The binder, an antibody Fv, covers a patch of acetone carboxylase (possibly just one domain of it) where a helical stretch meets strands and nearby loops. The surface mixes aromatic rings with positively charged side chains. All structures and binding effects described here are computed predictions, and none has been measured.

Target sequence: MTAPVCSRAGCRDAATWLVRWRNPRIHSADRRKVWSACDAHVGYLRDYLAARDFPVEVVAYESGVAS

Starting design: VH: EVKLVESGGGLVKLGGSLKLSCAASGFTFSKYAMSWVRQTPEKRLELVAAIDHNGGKTYYPDTVKGLFTISRDNAKNTLYLQMSRLKSEDTALYYCTRGLGKSYRVNIFDYWGQGTSVTVSS VL: DIVLTQSTSSLSASLGDRVTITCRASQDVDGFLSWYQQRPDGTVKLLIYYAIKLNSGVPSRFSGSGSGTDYSLTITNLEQEDIATYFCQQDFFNDSPTFGGGTKLEIK

A model of the two together, with the target as the first chain:
């Protein structure tokens, strides 16, 4: 199982992080959307979501172990 | 009532400079990100600058980066756009817009002014 | 850049009609899409944000739908005041939020 690719536009690096989030204005409390991120872009994606006051959680991506 | 009133538009020569202003009222100006959106003669809308609520961070698309400067004076409730080395493609109606939140990263524009017209003559 | 295509540039309908205006994105924008109304006098209002959320003060006859790359604005019970041009806009995580080309609505 290969790691997903970083979600930042134009990035082709393998993701080392998962960015879990939801939009509370339109999503139910149990909805979780996930973006993947490399080390260079995880901060960018987290800040993008946090600027909207969305709940966001960053966890390390581990192939089949912890995510 | 939220109100945004742009001024400073006009006719300017190629290569010239112009500074636009936007007077804001009816809300706590310093709590909101602000932006400039222009509409070309072809009616296309383009974001040209955005600024955080406190002026700390700005955003420009590549088309105007290094040529336009957005700024704000929160004591005067005024947003500015300094335009330099103007080109014919900068001819447009320039709208002042309020963002939905404090960050320039949230490009949802819940209030718009009437716009101020800029014509760049060759 | 994410290109938003509003395939219909002009649309005619009758008072009381239901119309749907579409917006297609060149890549998934994950619901980070807004709709604006520009009236003939140039006044612009935010109608819908996050694809489906109705902005405060906007009549409930306006609604948004869609996901991924395909989004729609639906207007029911068309009224004279709905004569306007409608723009979609995305602010997905790129450096330049972009707008669609607009769909001009006229009433017969």

Binder residues carry the label VH or VL, and unlabelled residues belong to the target. Numbering runs sequentially along each chain rather than following an antibody scheme.

At the start, the VL loops lie across the target's Trp35, Tyr48 and Arg52, while CDR-H3 reaches the helical face. Each mutant is made from the best design so far and compared with it.

## Mutant 1

Q: In CDR-L3, VL Phe92 rests on Trp35 and VL Asn94 grazes Tyr44. Would VL Phe92Tyr with VL Asn94Gly likely compromise the binder's hold on the target?

A: Unlikely; the hold is predicted to tighten, and both swaps carry forward. VL Tyr92 keeps Trp35, adds Ala9 and hydrogen-bonds to the Ser7 backbone. VL Phe93 gains a backbone-to-backbone bond with Ala9. The hydroxyl and a more flexible glycine may help the two loops meet, though neither swap is tested alone.

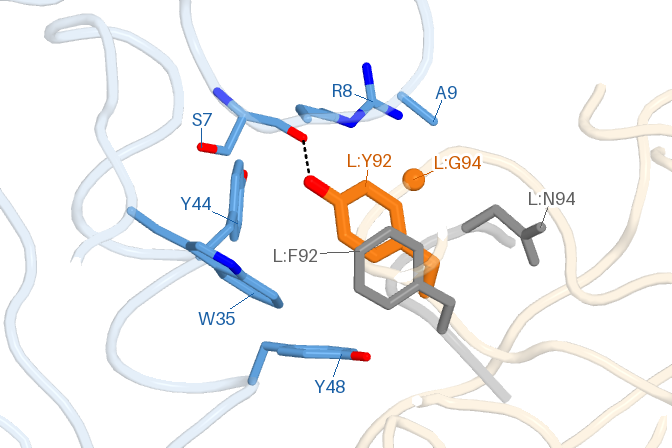
VL Phe92Tyr and VL Asn94Gly near Ser7, Ala9 and Trp35, with old side chains gray, new ones orange and target residues blue. Dashes in these pictures mark polar contacts in a single prediction; the text goes by what most predictions agree on, which may be fewer bonds.

## Mutant 2

Q: VH Arg105, in CDR-H3, touches Asp47 and bonds to Arg52 through its backbone. VL Phe93 lies among Arg8, Trp35, His41, Tyr44, Leu45 and Tyr48. Please excuse the basic question, but what do VH Arg105Tyr and VL Phe93Met do to predicted affinity?

A: They leave it about the same, and neither is kept. VH Tyr105 spreads onto Tyr44, Tyr48 and Ala51. VL Met93 keeps Trp35 and Leu45, but the new bonds to Ser7 and Ala9 disappear. Gains and losses may cancel.

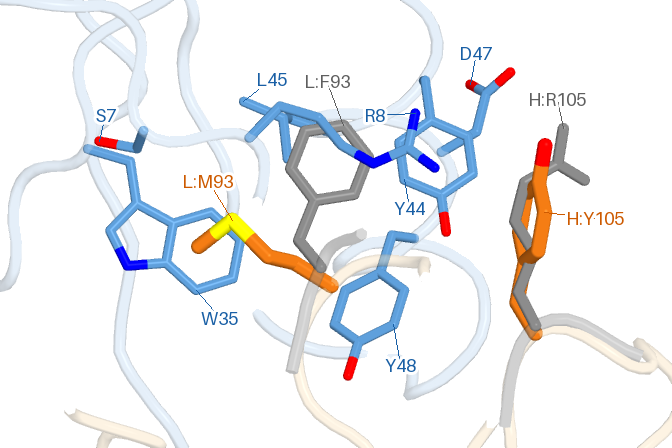
VL Phe93Met and VH Arg105Tyr with Trp35, Tyr44, Asp47 and Tyr48.

## Mutant 3

Q: VL Tyr50, in CDR-L2, sits against Ile26, Arg52 and Phe54, while VL Gly94 skims Arg8 and Ala9. Could you help me understand how VL Tyr50Asn with VL Gly94Asp affects recognition of the target?

A: Predicted recognition suffers badly, so both are dropped. The model cannot place this mutant reliably. Asparagine probably covers less than the ring does, and aspartate may restrict the shape of CDR-L3.

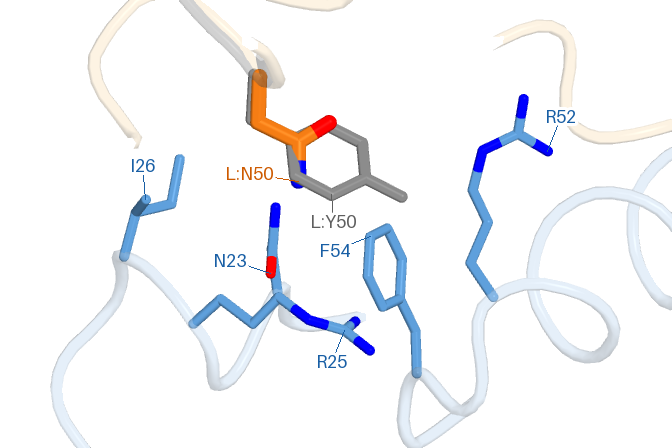
VL Tyr50Asn laid onto the earlier design's pose, near Ile26, Arg52 and Phe54.

## Mutant 4

Q: VH Asn107, in CDR-H3, only brushes Arg52. VL Tyr92 contacts Ser7, Ala9 and Trp35. Would VH Asn107Lys with VL Tyr92Phe likely weaken the hold?

A: Yes, a weaker hold is predicted, and the pair is discarded. VL Phe92 retains only Trp35, and VL Phe93 loses its backbone bond to Ala9. This fits a useful role for the hydroxyl, although VH Lys107 also puts a positive charge near Arg52.

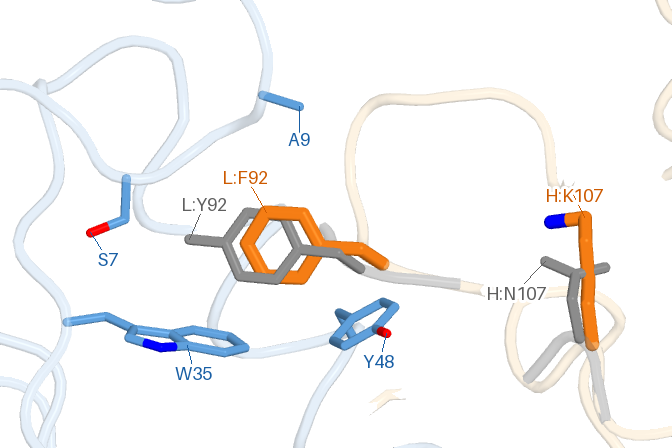
VL Tyr92Phe and VH Asn107Lys with Ser7, Ala9, Trp35 and Tyr48.

## Mutant 5

Q: VL Asp91, in CDR-L3, forms a salt bridge with Arg52 and a backbone hydrogen bond to Tyr48. A basic question, perhaps, but what does VL Asp91Tyr do to predicted affinity?

A: It raises it, making this the best design so far. The salt bridge goes and the Tyr48 bond stays. Arg52 now hydrogen-bonds with VL Tyr50 and the backbone of VH Val106. The benefit may be indirect, with neighboring loops settling better around the arginine.

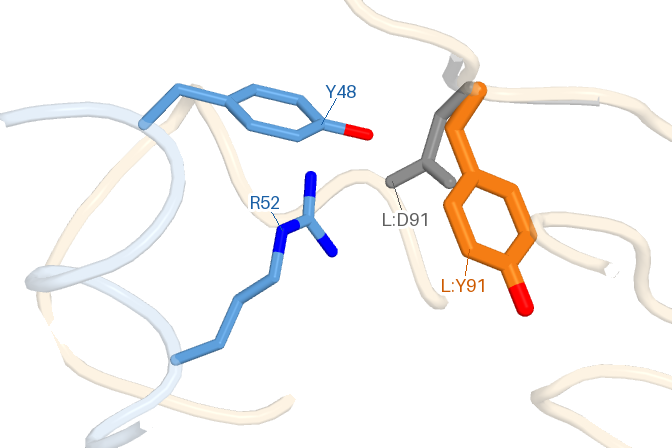
VL Asp91Tyr beside Tyr48 and Arg52.

## Mutant 6

Q: VL Tyr92 bonds to Ser7, and VL Phe93 nestles among Trp35, Tyr44, Leu45 and Tyr48, its backbone bonded to Ala9. I wonder how VL Tyr92Leu with VL Phe93Tyr affects recognition?

A: Recognition is predicted to fall sharply, and neither swap stays. VL Leu92 touches only Trp35. VL Tyr93 takes over the Ser7 bond, but loses the backbone pairing with Ala9 and the packing against Tyr44 and Tyr48. Its new hydrogen bonds apparently fail to compensate.

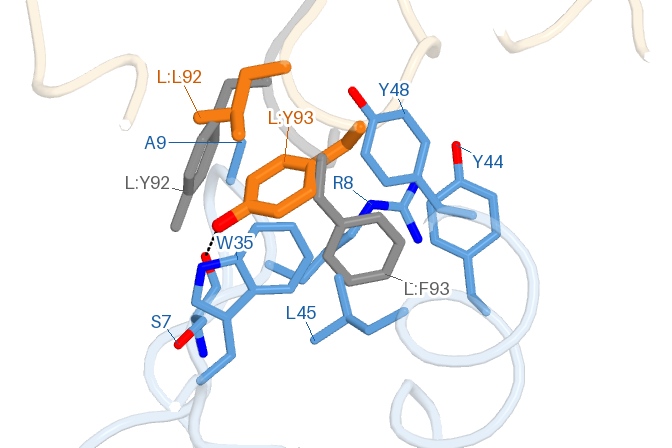
VL Phe93Tyr and VL Tyr92Leu among Ser7, Ala9, Trp35, Tyr44 and Tyr48.

## Mutant 7

Q: VL Asp30, in CDR-L1, makes a salt bridge with Lys33 and a hydrogen bond to Trp35. Framework residue VL Tyr49 hydrogen-bonds to Arg25. Would VL Asp30Glu with VL Tyr49Phe likely compromise the hold?

A: Yes, the modelled hold is far weaker, so both are rejected. VL Glu30 keeps the Trp35 bond but misses Lys33, perhaps because it is too long. VL Phe49 touches Arg25 without a hydroxyl to bond with, and VL Tyr50 loses its bond to Arg52.

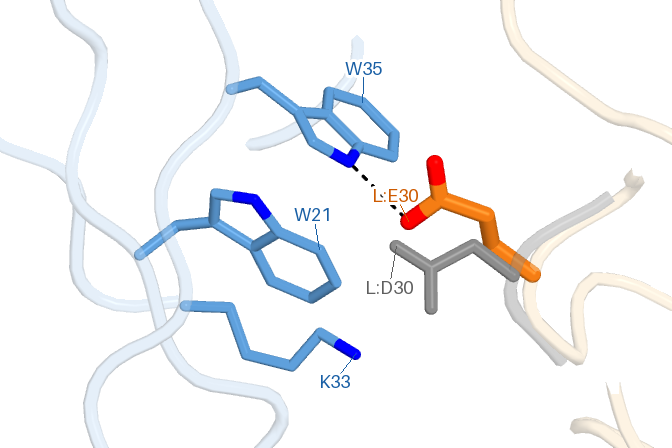
VL Asp30Glu near Trp21, Lys33 and Trp35.

## Mutant 8

Q: VL Asp30 pairs with Lys33. Nearby in CDR-L1, VL Phe32 is surrounded by Trp21, Trp35, Tyr48, Arg52 and Phe54. What do VL Asp30Gln and VL Phe32Thr do to predicted affinity?

A: They reduce it greatly and are set aside. No dependable pose emerges. Glutamine lacks the charge for a salt bridge, and threonine probably leaves the aromatic pocket underfilled.

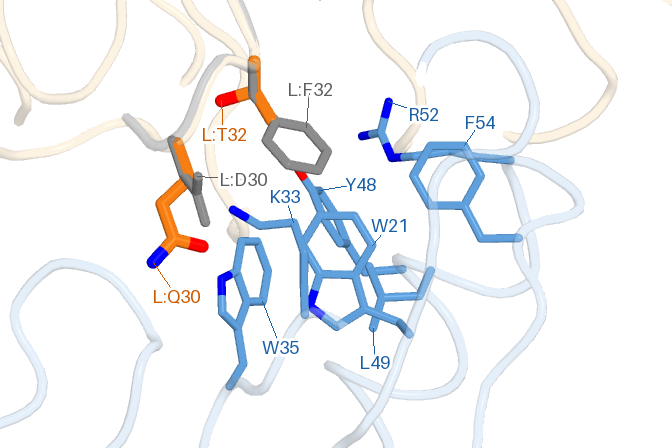
VL Phe32Thr and VL Asp30Gln laid onto the earlier design's pose, near Trp21, Lys33, Trp35 and Phe54.

## Mutant 9

Q: VH Ser103, in CDR-H3, is just within reach of Ala51. VL Phe93 rests against Trp35 and the helical face. Could you explain the effect of VH Ser103Asp with VL Phe93Tyr on recognition?

A: Predicted recognition suffers, and the best design so far stands. VH Asp103 leans on Ala51. VL Tyr93 bonds to Ser7, while VL Tyr92 loses both Ser7 and Ala9. The two tyrosines may compete for the same target loop.

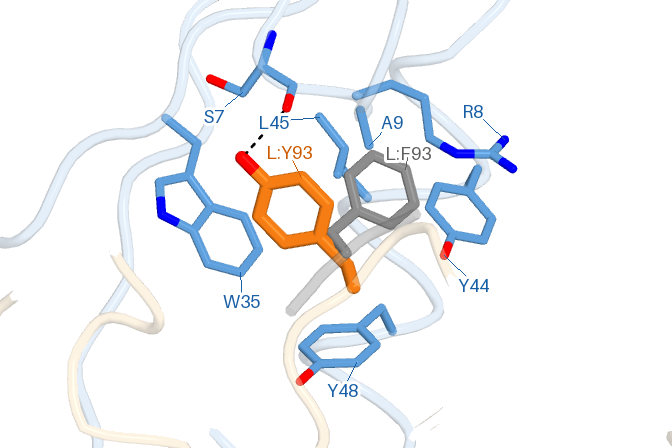
VL Phe93Tyr with Ser7, Ala9, Trp35 and Tyr44.

## Mutant 10

Q: VL Phe32 fills the pocket formed by Trp21, Trp35, Tyr48, Arg52 and Phe54. Would VL Phe32Tyr likely loosen the hold?

A: Yes, the predicted loss is large, and phenylalanine stays. One added hydroxyl leaves the model without a trustworthy pose. The pocket probably lacks either room or a bonding partner for that polar group.

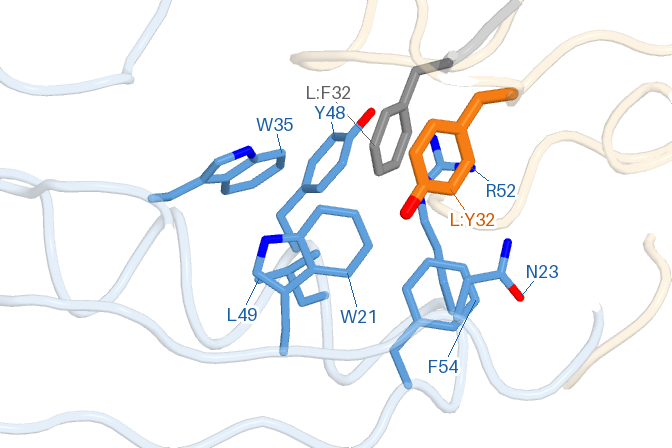
VL Phe32Tyr among Trp21, Trp35, Tyr48, Arg52 and Phe54.

## Mutant 11

Q: VL Asp30 engages Lys33 and Trp35. VL Tyr50 touches Arg25 and Phe54 and hydrogen-bonds to Arg52. Forgive a simple question, but what do VL Asp30Ser and VL Tyr50Ser do to predicted affinity?

A: They lower it steeply, and neither is retained. The binder's placement becomes uncertain. Serine supplies neither the charge nor the broad ring, so two anchors are probably lost together.

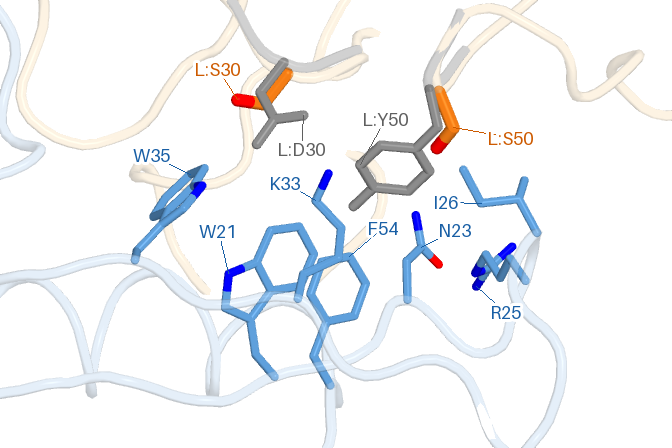
VL Tyr50Ser and VL Asp30Ser laid onto the earlier design's pose, near Arg25, Lys33, Trp35 and Phe54.

## Mutant 12

Q: VH Val106, in CDR-H3, touches Ala51 and bonds to Arg52 through its backbone. VL Phe93 lies between Arg8, Trp35 and the helical face. How does VH Val106Lys with VL Phe93Tyr affect recognition?

A: Modelled recognition is far poorer, so both are dropped. No convincing pose is found. Lysine may repel Arg52, but the tyrosine swap also appears in two earlier losing mutants, so the cause is unresolved.

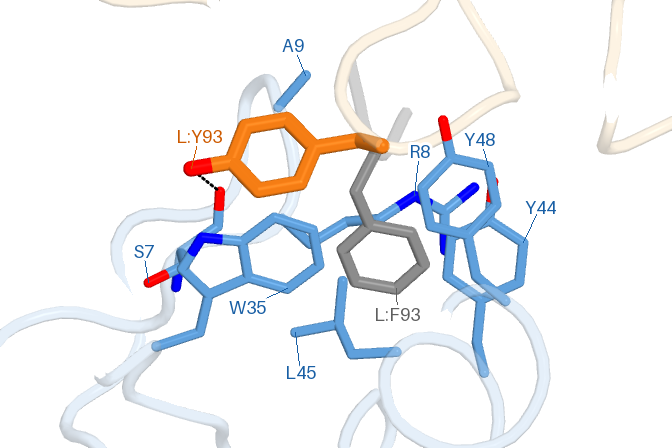
VL Phe93Tyr near Arg8, Trp35, Tyr44 and Tyr48.

## Mutant 13

Q: VH Arg105 bonds to Arg52 through its backbone, and VL Phe32 occupies the aromatic pocket. Would VH Arg105Lys with VL Phe32Tyr likely compromise the hold?

A: Yes, severely by prediction, and the pair is discarded. Again the complex cannot be modelled with confidence. VL Phe32Tyr does this alone, so the result says little about the lysine.

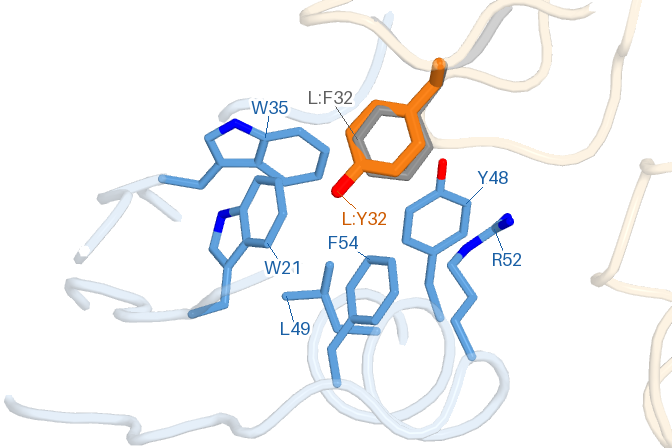
VL Phe32Tyr laid onto the earlier design's pose, near Trp21, Trp35 and Phe54.

## Mutant 14

Q: VL Phe32 and VL Tyr50 both press against Arg52 and Phe54. Excuse the basic question, but what do VL Phe32Val and VL Tyr50Ala do to predicted affinity?

A: They cut it sharply, and both rings stay. The mutant has no reliable pose. Valine and alanine are nonpolar, but probably too small to replace the lost surface.

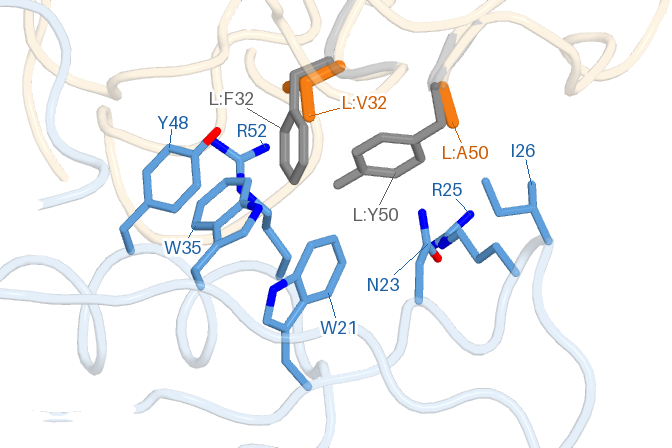
VL Phe32Val and VL Tyr50Ala laid onto the earlier design's pose, near Trp21, Arg25, Trp35 and Arg52.

## Mutant 15

Q: VH Leu100, in CDR-H3, has no consistent target contact. VL Phe93 touches Arg8, Trp35, Tyr44, Leu45 and Tyr48. I wonder what VH Leu100Met with VL Phe93Ala does to recognition?

A: Predicted recognition improves greatly, and both swaps are kept. VL Ala93 gives up Arg8 and Leu45 but retains the three aromatic contacts and the Ala9 backbone bond. The VL Gly94 backbone now bonds to Tyr44, and VL Tyr50 reaches Asn23. Less bulk may let CDR-L3 seat better. VH Met100 also makes no steady contact, though an indirect contribution is possible.

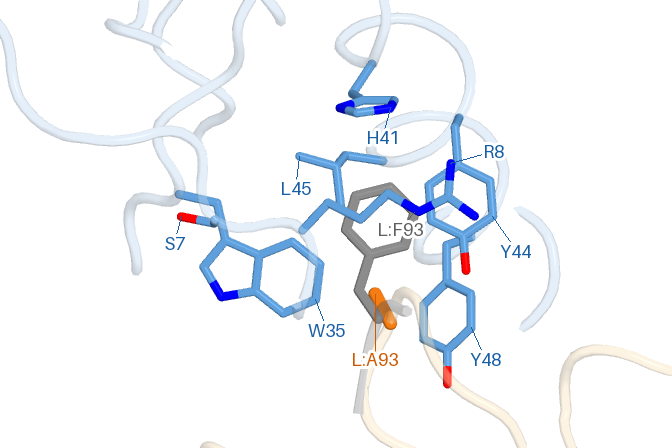
VL Phe93Ala with Arg8, Trp35, Tyr44, Leu45 and Tyr48.

## The resulting design

Mutant 15 is the best overall, with a confidently modelled interface and far better predicted binding than the start. It carries VH Leu100Met and VL Asp91Tyr, Phe92Tyr, Phe93Ala and Asn94Gly.

Final design: VH: EVKLVESGGGLVKLGGSLKLSCAASGFTFSKYAMSWVRQTPEKRLELVAAIDHNGGKTYYPDTVKGLFTISRDNAKNTLYLQMSRLKSEDTALYYCTRGMGKSYRVNIFDYWGQGTSVTVSS VL: DIVLTQSTSSLSASLGDRVTITCRASQDVDGFLSWYQQRPDGTVKLLIYYAIKLNSGVPSRFSGSGSGTDYSLTITNLEQEDIATYFCQQYYAGDSPTFGGGTKLEIK

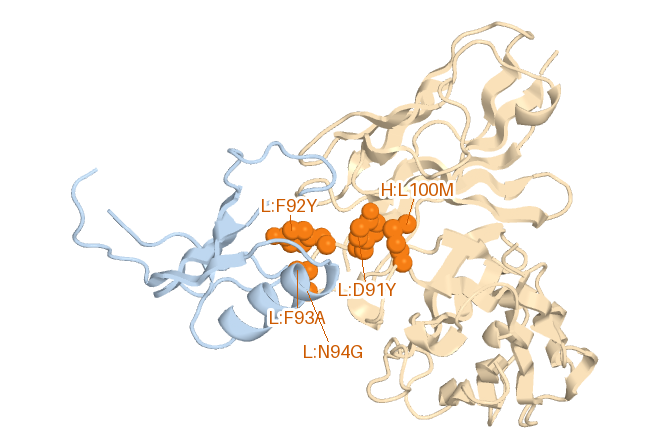
The final complex, with the target pale blue, the binder pale orange and side chains that differ from the start as orange spheres.

## What this target wants

The predictions favor phenylalanine at VL 32, filling the pocket of Trp21, Trp35, Tyr48, Arg52 and Phe54. They also favor aspartate at VL 30 for Lys33 and tyrosine at VL 50 for Arg52 and Phe54, though those positions change only in paired swaps.

In CDR-L3, tyrosine at VL 91 beats aspartate despite the lost salt bridge. The favored loop continues with tyrosine at VL 92 to reach Ser7, then alanine and glycine, whose backbones bond to Ala9 and Tyr44. Arg52 is held by VL Tyr50 and the backbones of VH 105 and 106.

The predictions argue most directly against a hydroxyl at VL 32. With less certainty, they disfavor shrinking VL 32 or 50, lengthening or neutralizing VL Asp30, placing tyrosine at VL 93, and introducing lysine near Arg52.